# Tuning a nanobody against a bacterial SH3 domain

The target is a bacterial SH3 domain from Anaerostipes hadrus. The site is a largely hydrophobic patch formed by strands and their neighbouring loops.

Target sequence: MKATVCNCEKLCVRANPSKDSNVLTIIDVDTVLECELGESTDWCSITKINGIPAIGYCMSRYLKTDESNNRKEVKHG

The starting binder is a 113-residue nanobody: DVQLVESGGGLVQPGGSLRLSCAASESIFSKYAMAWYRQGPGEQRELVAVIKNDGGTNYADSVKGRFTISRDNAKNMVYLLMSNLRPEDTAVYYCNRFAVGPWGQGTQVTVSS

A model of the two together, with the target as the first chain:
């Protein structure tokens, strides 16, 4: 899904879904990502940054998507 | 701004090996992950390999087991050792900090019999 960085000036892209993991890079507000939510809804798994393939994780709270409020749609737990 | 210079490309037969090098003008490599990308004719750039500042690595499935990324932080160098090369590895190869500009000119790798 596409997402846009919001609610911060800069956002860390991290190696693992943890605030203690290595920072791979830093991206600015309004950067467009493609990403996937995992079972944990706190972190998104990045597949592209500005249309360029990438990997890493960033916190979902700093992203807005077309369906960014779809946490309740994960019914299986 | 960081300047990036890729080198080590060339023409090689299938099954051959090459080592690519990436030089940076500053020591920012030690703070962030570095990656190798490639772009074939008429294609978008794709991520090939990542090395983190602690030495951990990640590879695209298409190159896993054949390519090895490494770094020498004292020399501000990142390397990509490519083994068992195939025609589909033909591309311009770039190093970068996860598509965060600027980009270098790249180095051409051509795998052809």
């Amino acid at each position: 899904m596409k997402a846009t960085v919001c609610n911060c000036e800069k956002l860390c892209v991290r190696a693992n879904p943890s605030k203690d993991s290595n920072v791979l890079t830093i991206i600015d507000v309004d950067t467009v990502l493609e990403c996937e939510l995992g079972e944990s809804t706190d972190w998104c798994s990045i597949t592209k940054i500005n249309g360029i393939p990438a990997i890493g994780y960033c916190m979902s709270r700093y992203l807005k998507t077309d369906e960014s409020n779809n946490r309740k749609e994960v019914k299986h737990g | 701004d960081v300047q990036l210079v890729e080198s080590g490309g060339g023409l090689v037969q299938p099954g051959g090996s090459l080592r690519l090098s990436c030089a940076a003008s500053e020591s920012i490599f030690s703070k962030y992950a570095m990656a190798w990308y490639r772009q074939g004719p008429g294609e978008q750039r794709e991520l090939v390999a990542v090395i983190k500042n602690d030495g951990g690595t990640n590879y695209a499935d298409s190159v896993k087991g054949r390519f090895t990324i490494s770094r020498d932080n004292a020399k501000n160098m990142v390397y990509l050792l490519m083994s068992n090369l195939r025609p589909e590895d033909t591309a311009v190869y770039y190093c970068n900090r996860f598509a965060v500009g600027p980009w270098g000119q790249g180095t051409q790798v051509t795998v052809s019999s």

Residues are numbered sequentially along each chain, without an antibody numbering scheme. One part of the site runs from target Asn22 to Ile27, the other from target Ile49 to Ile55. The nanobody meets them with its framework and its three binding loops, CDR1, CDR2 and CDR3.

Nothing here is measured: every structure and outcome is a computed prediction. Each mutant is built on, and compared with, the parent sequence, meaning the best design so far.

## 1. Asn53Trp/Asp54Thr

In the binder's CDR2, Asn53 hydrogen-bonds to target Asn22, which Asp54 only grazes. Predicted binding strength for this mutant is lower than for the parent sequence. No reliable bound pose emerges. A bulky tryptophan may be a poor substitute for a small amide here, though either edit could be responsible.

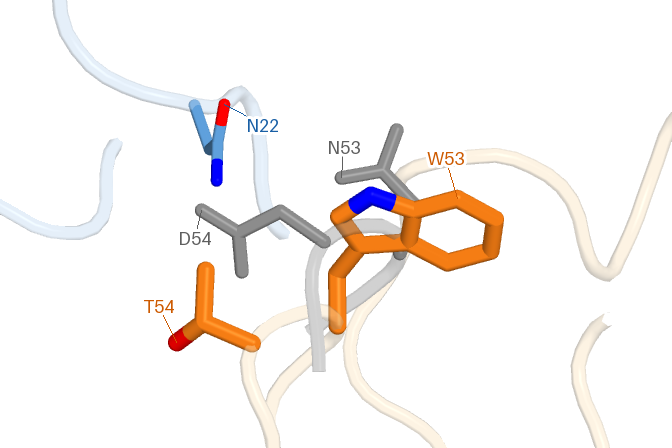
Asn53Trp/Asp54Thr beside target Asn22, with old side chains in gray, new ones in orange and target residues in blue. Only one of the repeated predictions is pictured each time, with dashes for its possible hydrogen bonds; a bond that most other predictions lack is treated as absent in the text.

## 2. Val100Gln

Val100, in CDR3, brushes target Thr25 and Ile26. Per the model, Val100Gln probably lowers affinity for the target. The complex is too uncertain to read contacts from, but glutamine's long, flexible side chain may fit less well than a compact, branched one.

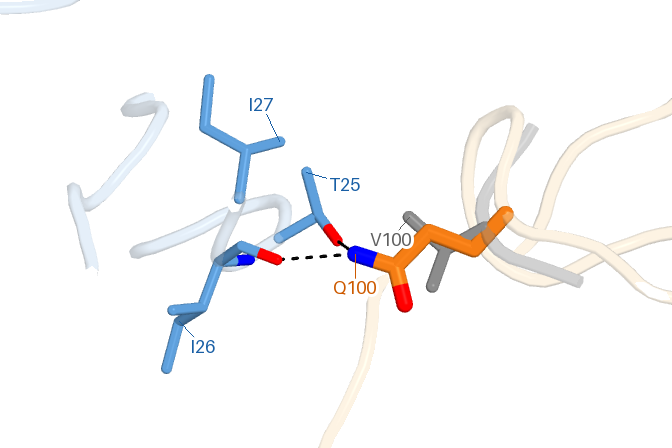
Val100Gln near target Thr25, Ile26 and Ile27.

## 3. Arg97Gln/Phe98Asp

Within CDR3, Arg97 lightly touches target Thr25 and Ile26, while Phe98 rests against target Leu24, Thr25 and Ile55. Of the parent sequence and this mutant, the better predicted binder is the parent. The mutant cannot be placed with confidence. Burying aspartate's charge among hydrophobic side chains is a likely cost, although the two edits are not separated.

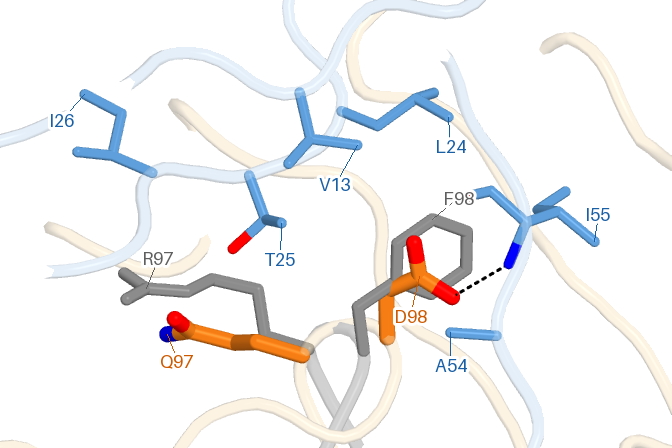
Arg97Gln/Phe98Asp with target Leu24, Thr25, Ile26 and Ile55.

## 4. Tyr32Trp

Tyr32 of CDR1 lies against the target strand at Thr25 and Ile26. Computed binding for Tyr32Trp looks weaker than for the parent sequence. There is no dependable pose to inspect. Tryptophan is still aromatic, so the size or shape of its double ring may be the trouble.

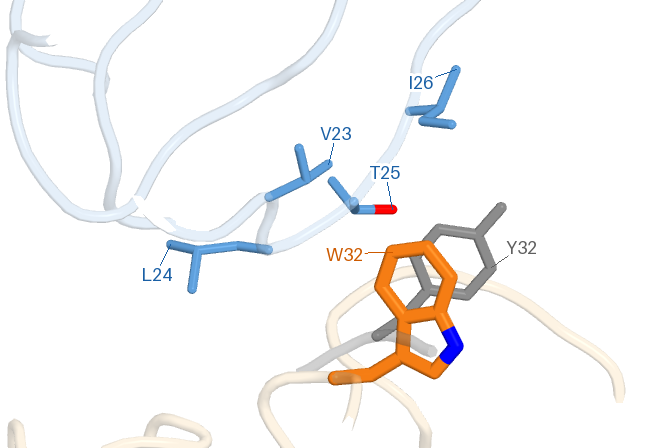
Tyr32Trp along target Val23 to Ile26.

## 5. Phe98Met

The ring of CDR3's Phe98 bridges both parts of the site, touching target Leu24, Thr25 and Ile55. According to the model, Phe98Met probably boosts affinity, and this mutant becomes the parent sequence.

Met98 keeps target Leu24 and Ile55 and trades Thr25 for Ala54. Elsewhere, binder Arg97 gains a hydrogen bond to target Thr25, binder Tyr32 reaches target Leu24, and binder Asn53 moves its hydrogen bond from target Asn22 to the backbone of target Val23. A flexible hydrophobic chain may settle into the patch more easily than a rigid ring, letting the surrounding loops close in.

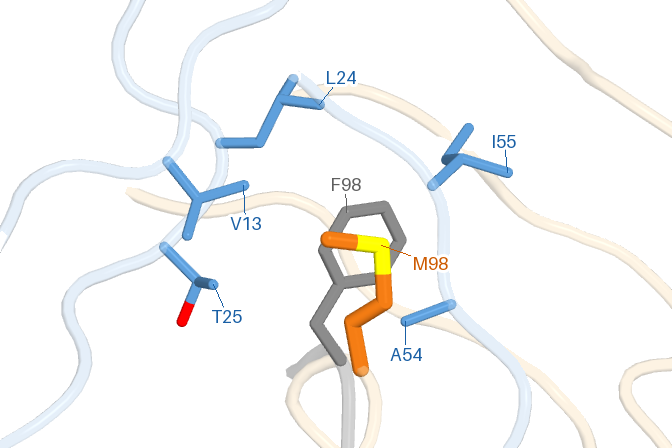
Phe98Met among target Leu24, Thr25, Ala54 and Ile55.

## 6. Val100Thr

CDR3's Val100 now sits against target Thr25. Between the parent sequence and Val100Thr, neither is clearly predicted to bind better, so the parent stays. Thr100 hydrogen-bonds to target Thr25 and also contacts Ile27 and Ile49, while binder Leu47 loses target Pro53. Threonine shares valine's branched shape, which may explain why it is tolerated where glutamine, in the earlier parent, is not.

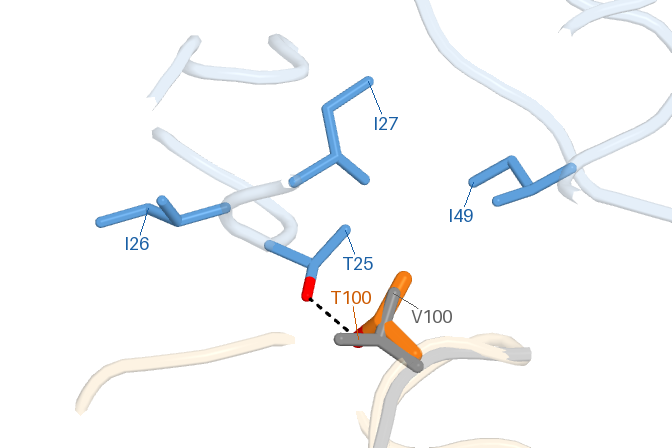
Val100Thr with target Thr25, Ile27 and Ile49.

## 7. Ala33Tyr

Ala33, in CDR1, nestles against target Leu24, and their backbones share a hydrogen bond. Modelled binding strength for Ala33Tyr is far lower than for the parent sequence. No convincing complex forms. Backbone pairing needs the chains close together, which probably leaves no room for a ring.

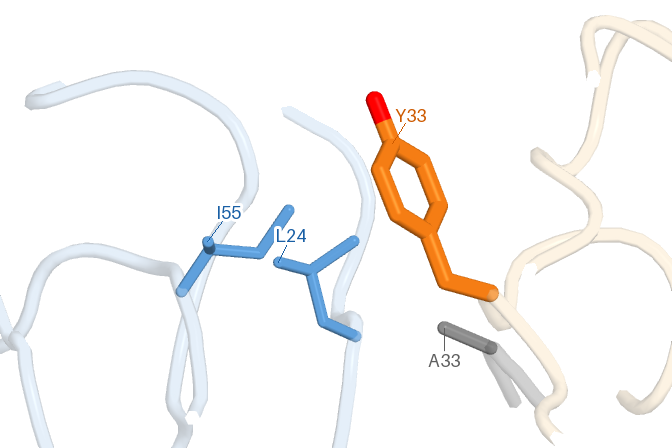
Ala33Tyr beside target Leu24 and Ile55.

## 8. Ala33Phe/Asn58Asp

Binder Ala33 pairs with target Leu24, and CDR2's Asn58 leans on target Ile55. The model suggests that these edits sharply lower affinity. The binding geometry is unresolved. Phenylalanine could crowd the backbone pairing much as tyrosine would, but Asn58Asp may contribute too.

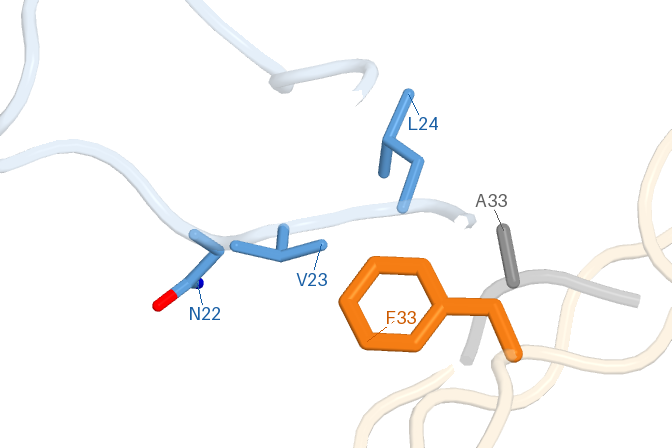
Ala33Phe with target Asn22, Val23 and Leu24.

## 9. Asp54Gln/Met98Phe

Binder Asp54 skims target Asn22, while binder Met98 contacts target Leu24, Ala54 and Ile55. Of the two designs, the parent sequence is expected to bind far better. The mutant has no trustworthy pose. Restoring phenylalanine undoes an earlier gain and plausibly explains part of the drop; the share due to Asp54Gln is unclear.

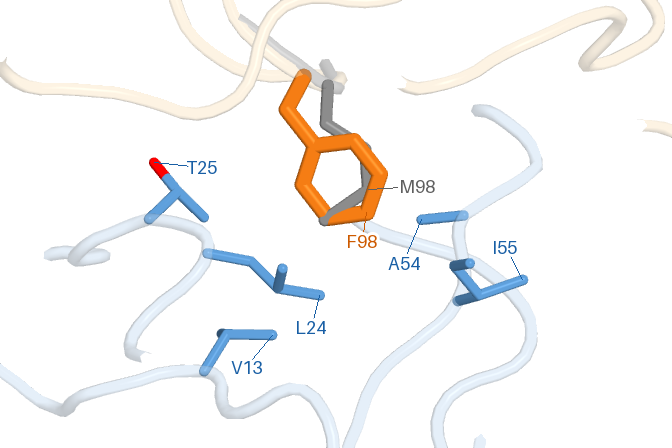
Met98Phe among target Leu24, Ala54 and Ile55.

## 10. Tyr32Ser

In this parent, the ring of binder Tyr32 covers target Leu24, Thr25 and Ile26. Predicted binding for Tyr32Ser is much weaker than for the parent sequence. Ser32 only grazes target Val23 and Leu24. Binder Arg97 loses its hydrogen bond to target Thr25, and Met98 slips from target Leu24 to Thr25. The ring thus seems to supply contact surface and help seat its neighbours.

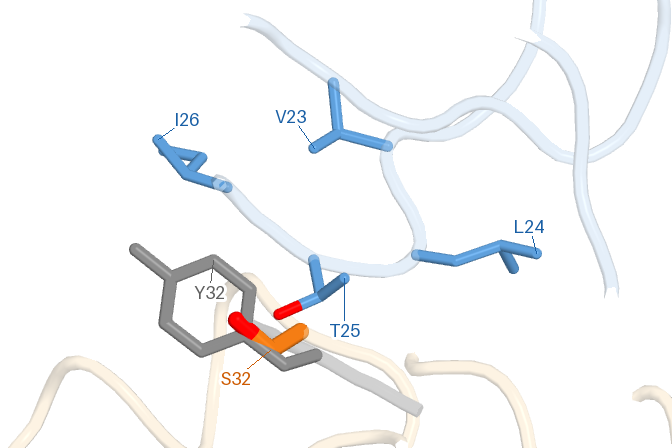
Tyr32Ser along target Val23 to Ile26.

## 11. Lys52Ala/Asn58Glu

Both edits fall in CDR2, where Lys52 contacts target Leu24 and Asn58 contacts target Ile55. Per the model, the pair probably raises affinity, and both are carried forward.

Ala52 makes only glancing contact with target Asn22 and Leu24, Glu58 stays on target Ile55, and binder Asn53 switches its hydrogen bond back to target Asn22. Removing a long, charged lysine from beside a leucine may help, as may glutamate's longer carbon stem beside an isoleucine. Neither edit can take the credit alone.

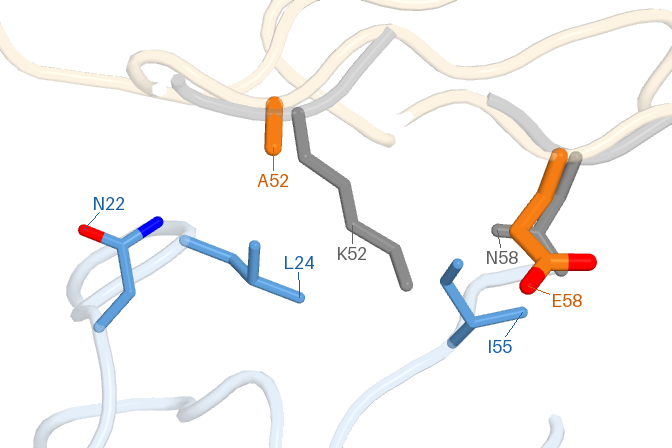
Lys52Ala/Asn58Glu with target Asn22, Leu24 and Ile55.

## 12. Gly56Ser/Met98Leu

CDR2's Gly56 has no lasting contact with the target, whereas CDR3's Met98 touches target Leu24, Ala54 and Ile55. Of parent and mutant, the better predicted binder is the mutant, which becomes the parent sequence.

Ser56 also makes no steady contact, and Leu98 keeps methionine's partners, so the contacts do not explain the gain. Leucine may fill the same space with less flexibility to lose on binding, or serine may steady CDR2.

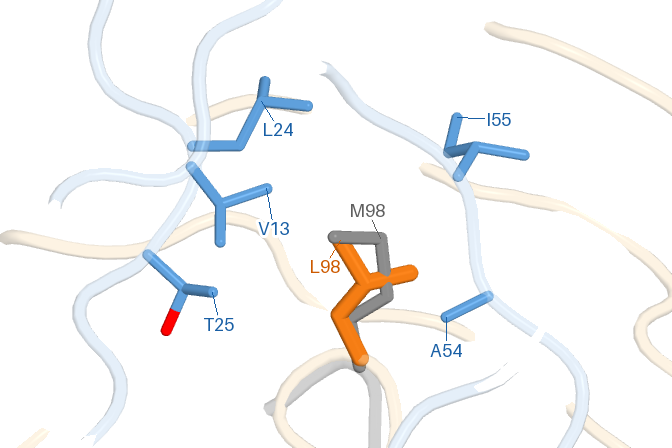
Met98Leu against target Leu24, Ala54 and Ile55.

## 13. Tyr32Ala

Binder Tyr32 now rests on target Thr25 and Ile26. Computed binding strength for Tyr32Ala is lower than for the parent sequence. Ala32 loses both contacts and just reaches target Leu24. Like serine, it appears too short to cover the strand.

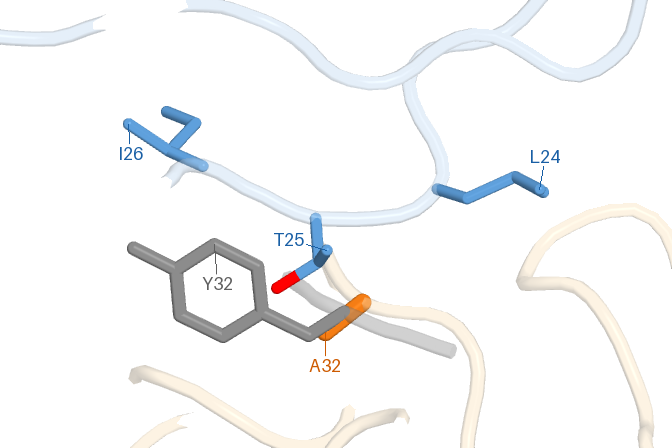
Tyr32Ala near target Leu24, Thr25 and Ile26.

## 14. Asp54Gly

CDR2's Asp54 has only a marginal contact with target Asn22. The model indicates that Asp54Gly probably reduces affinity. Gly54 makes no stable contact, and neighbouring Asn53 loses its hydrogen bond to target Asn22. Glycine may loosen the loop, suggesting that a residue can matter by positioning the one next door.

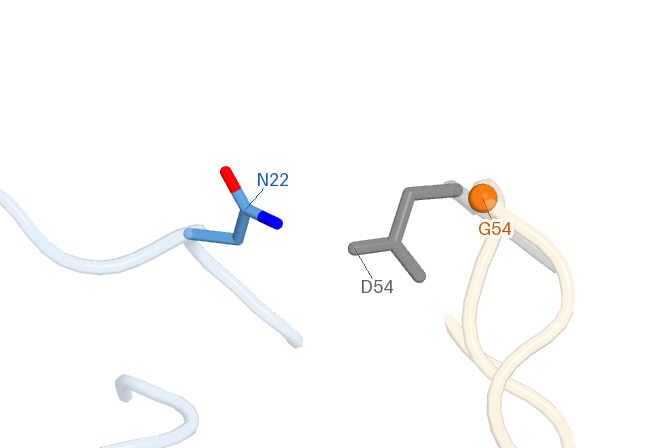
Asp54Gly beside target Asn22.

## 15. Tyr32Trp/Leu98Ala

Binder Tyr32 lies on target Thr25 and Ile26, and binder Leu98 on target Leu24, Ala54 and Ile55. Between this mutant and the parent sequence, the prediction favors the parent by a wide margin. No credible pose is found. Tryptophan is already unfavorable alone in the starting design, and alanine probably leaves the hydrophobic patch underfilled.

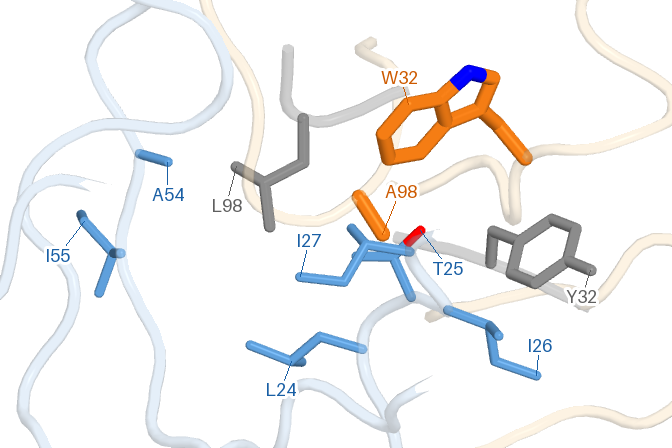
Tyr32Trp/Leu98Ala with target Leu24 to Ile27, Ala54 and Ile55.

## 16. Tyr32Phe/Arg97Val

These binder residues share target Thr25: Arg97 hydrogen-bonds to it, while Tyr32 lies across it and Ile26. Modelled binding for the mutant appears weaker than for the parent sequence. Phe32 covers target Leu24, Thr25 and Ile26, but Val97 scarcely reaches Thr25. Valine's side chain cannot form a hydrogen bond, making that loss a plausible cause.

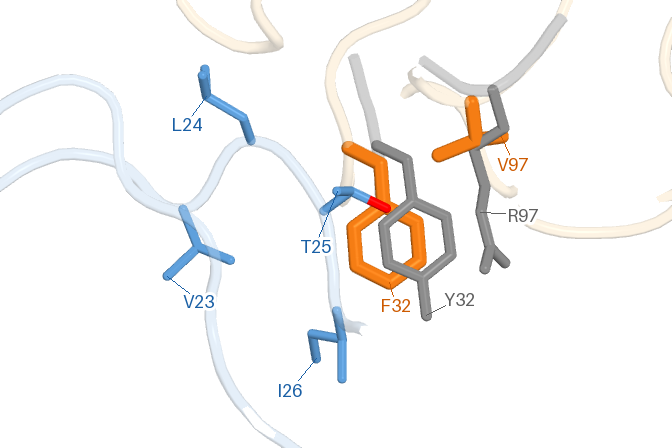
Tyr32Phe/Arg97Val along target Val23 to Ile26.

## 17. Tyr32Phe

This edit removes only the hydroxyl from the binder ring that contacts target Thr25 and Ile26. Per the model, Tyr32Phe probably leaves affinity about the same, and the parent sequence keeps tyrosine. Phe32 holds both contacts, so the ring seems to matter more than the hydroxyl. This also points to Arg97Val as the costly edit in the previous mutant.

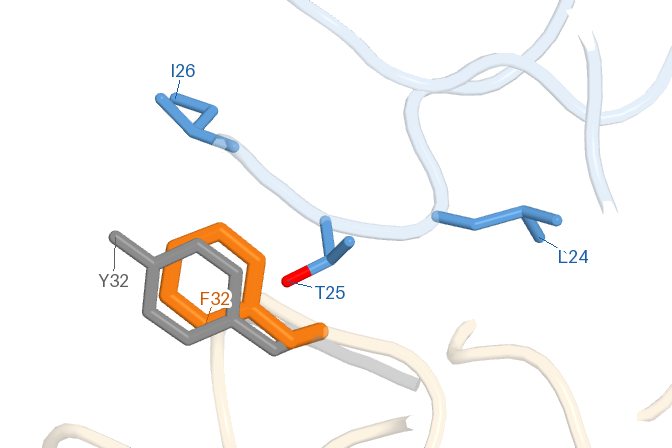
Tyr32Phe beside target Leu24, Thr25 and Ile26.

## 18. Tyr32Arg/Leu98Asn

Binder Tyr32 covers target Thr25 and Ile26, while binder Leu98 meets target Leu24, Ala54 and Ile55. Of the two designs, the parent sequence is by far the better predicted binder. The mutant's placement is uncertain. Charged arginine and polar asparagine both seem ill suited to this greasy surface, though their effects cannot be told apart.

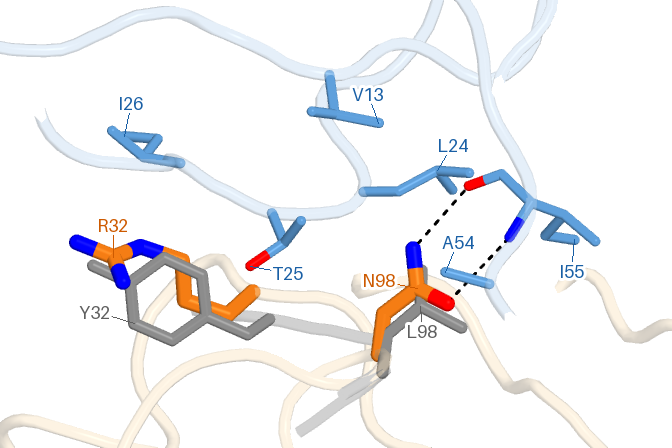
Tyr32Arg/Leu98Asn with target Leu24 to Ile26, Ala54 and Ile55.

## 19. Arg97Tyr/Leu98Phe

In CDR3, Arg97 hydrogen-bonds to target Thr25, and Leu98 sits against target Leu24, Ala54 and Ile55. Predicted binding strength for this mutant is far below that of the parent sequence.

Tyr97 has no consistent contact, while Phe98 keeps leucine's partners and adds target Thr25. Binder Tyr32 loses target Thr25, and binder Ala99 loses target Ile52. Binder Asp54 replaces Asn53 in hydrogen-bonding to target Asn22, and binder Leu47 picks up target Ile55. Two adjacent rings may shift the interface into a poorer fit despite the new contacts.

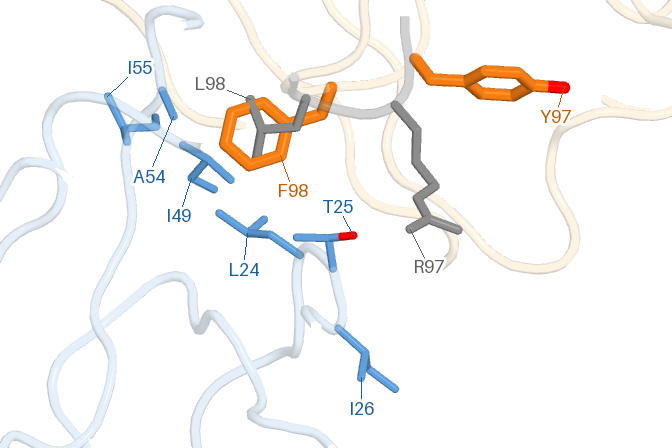
Arg97Tyr/Leu98Phe with target Leu24, Thr25, Ala54 and Ile55.

## What this target wants from a binder

The best design is mutant 12, which carries Lys52Ala/Gly56Ser/Asn58Glu/Phe98Leu relative to the start. It is predicted to bind far better than the starting nanobody, with moderate confidence in the modelled interface.

Final sequence: DVQLVESGGGLVQPGGSLRLSCAASESIFSKYAMAWYRQGPGEQRELVAVIANDGSTEYADSVKGRFTISRDNAKNMVYLLMSNLRPEDTAVYYCNRLAVGPWGQGTQVTVSS

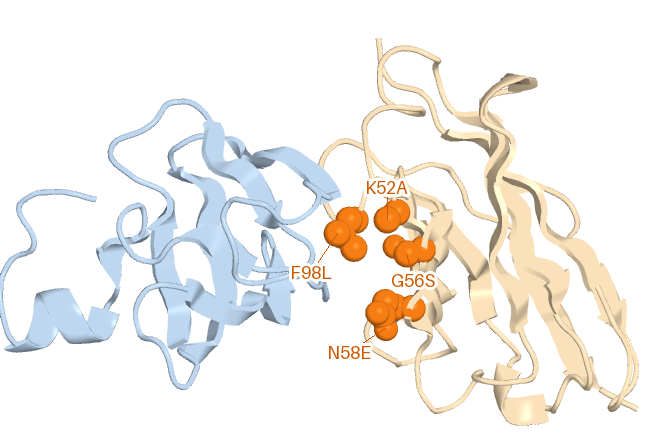
The final complex, with the target in pale blue, the binder in pale orange and side chains that differ from the start as orange spheres.

The predictions favor close hydrophobic packing supported by hydrogen bonds. Along target Leu24 to Ile26, that means a single aromatic ring, tyrosine or phenylalanine, at binder position 32, and a small alanine at 33 where the backbones pair. Binder position 98 suits a medium-sized hydrophobic chain, leucine or methionine, spanning target Leu24, Ala54 and Ile55. At binder position 100, compact valine and threonine fare alike.

The favored polar links run from binder Arg97 to target Thr25 and from binder Asn53 to target Asn22, the latter apparently supported by binder Asp54. In CDR2, Ala52 and Glu58 are favored as a pair, while Ser56 is only tested alongside Leu98. Unedited binder residues complete the interface: Tyr37, Ala99 and Trp103 surround target Ile52, Leu47 meets target Ala54, and Val50 meets target Ile55. Tyr37 also hydrogen-bonds to the backbone of target Pro53.

On the binder, the predictions argue against rings at 33 or 98, tryptophan or very small residues at 32, glycine at 54, glutamine at 100 and giving up Arg97. Polar or tiny side chains at 98 also look best avoided, though that evidence comes only from paired edits.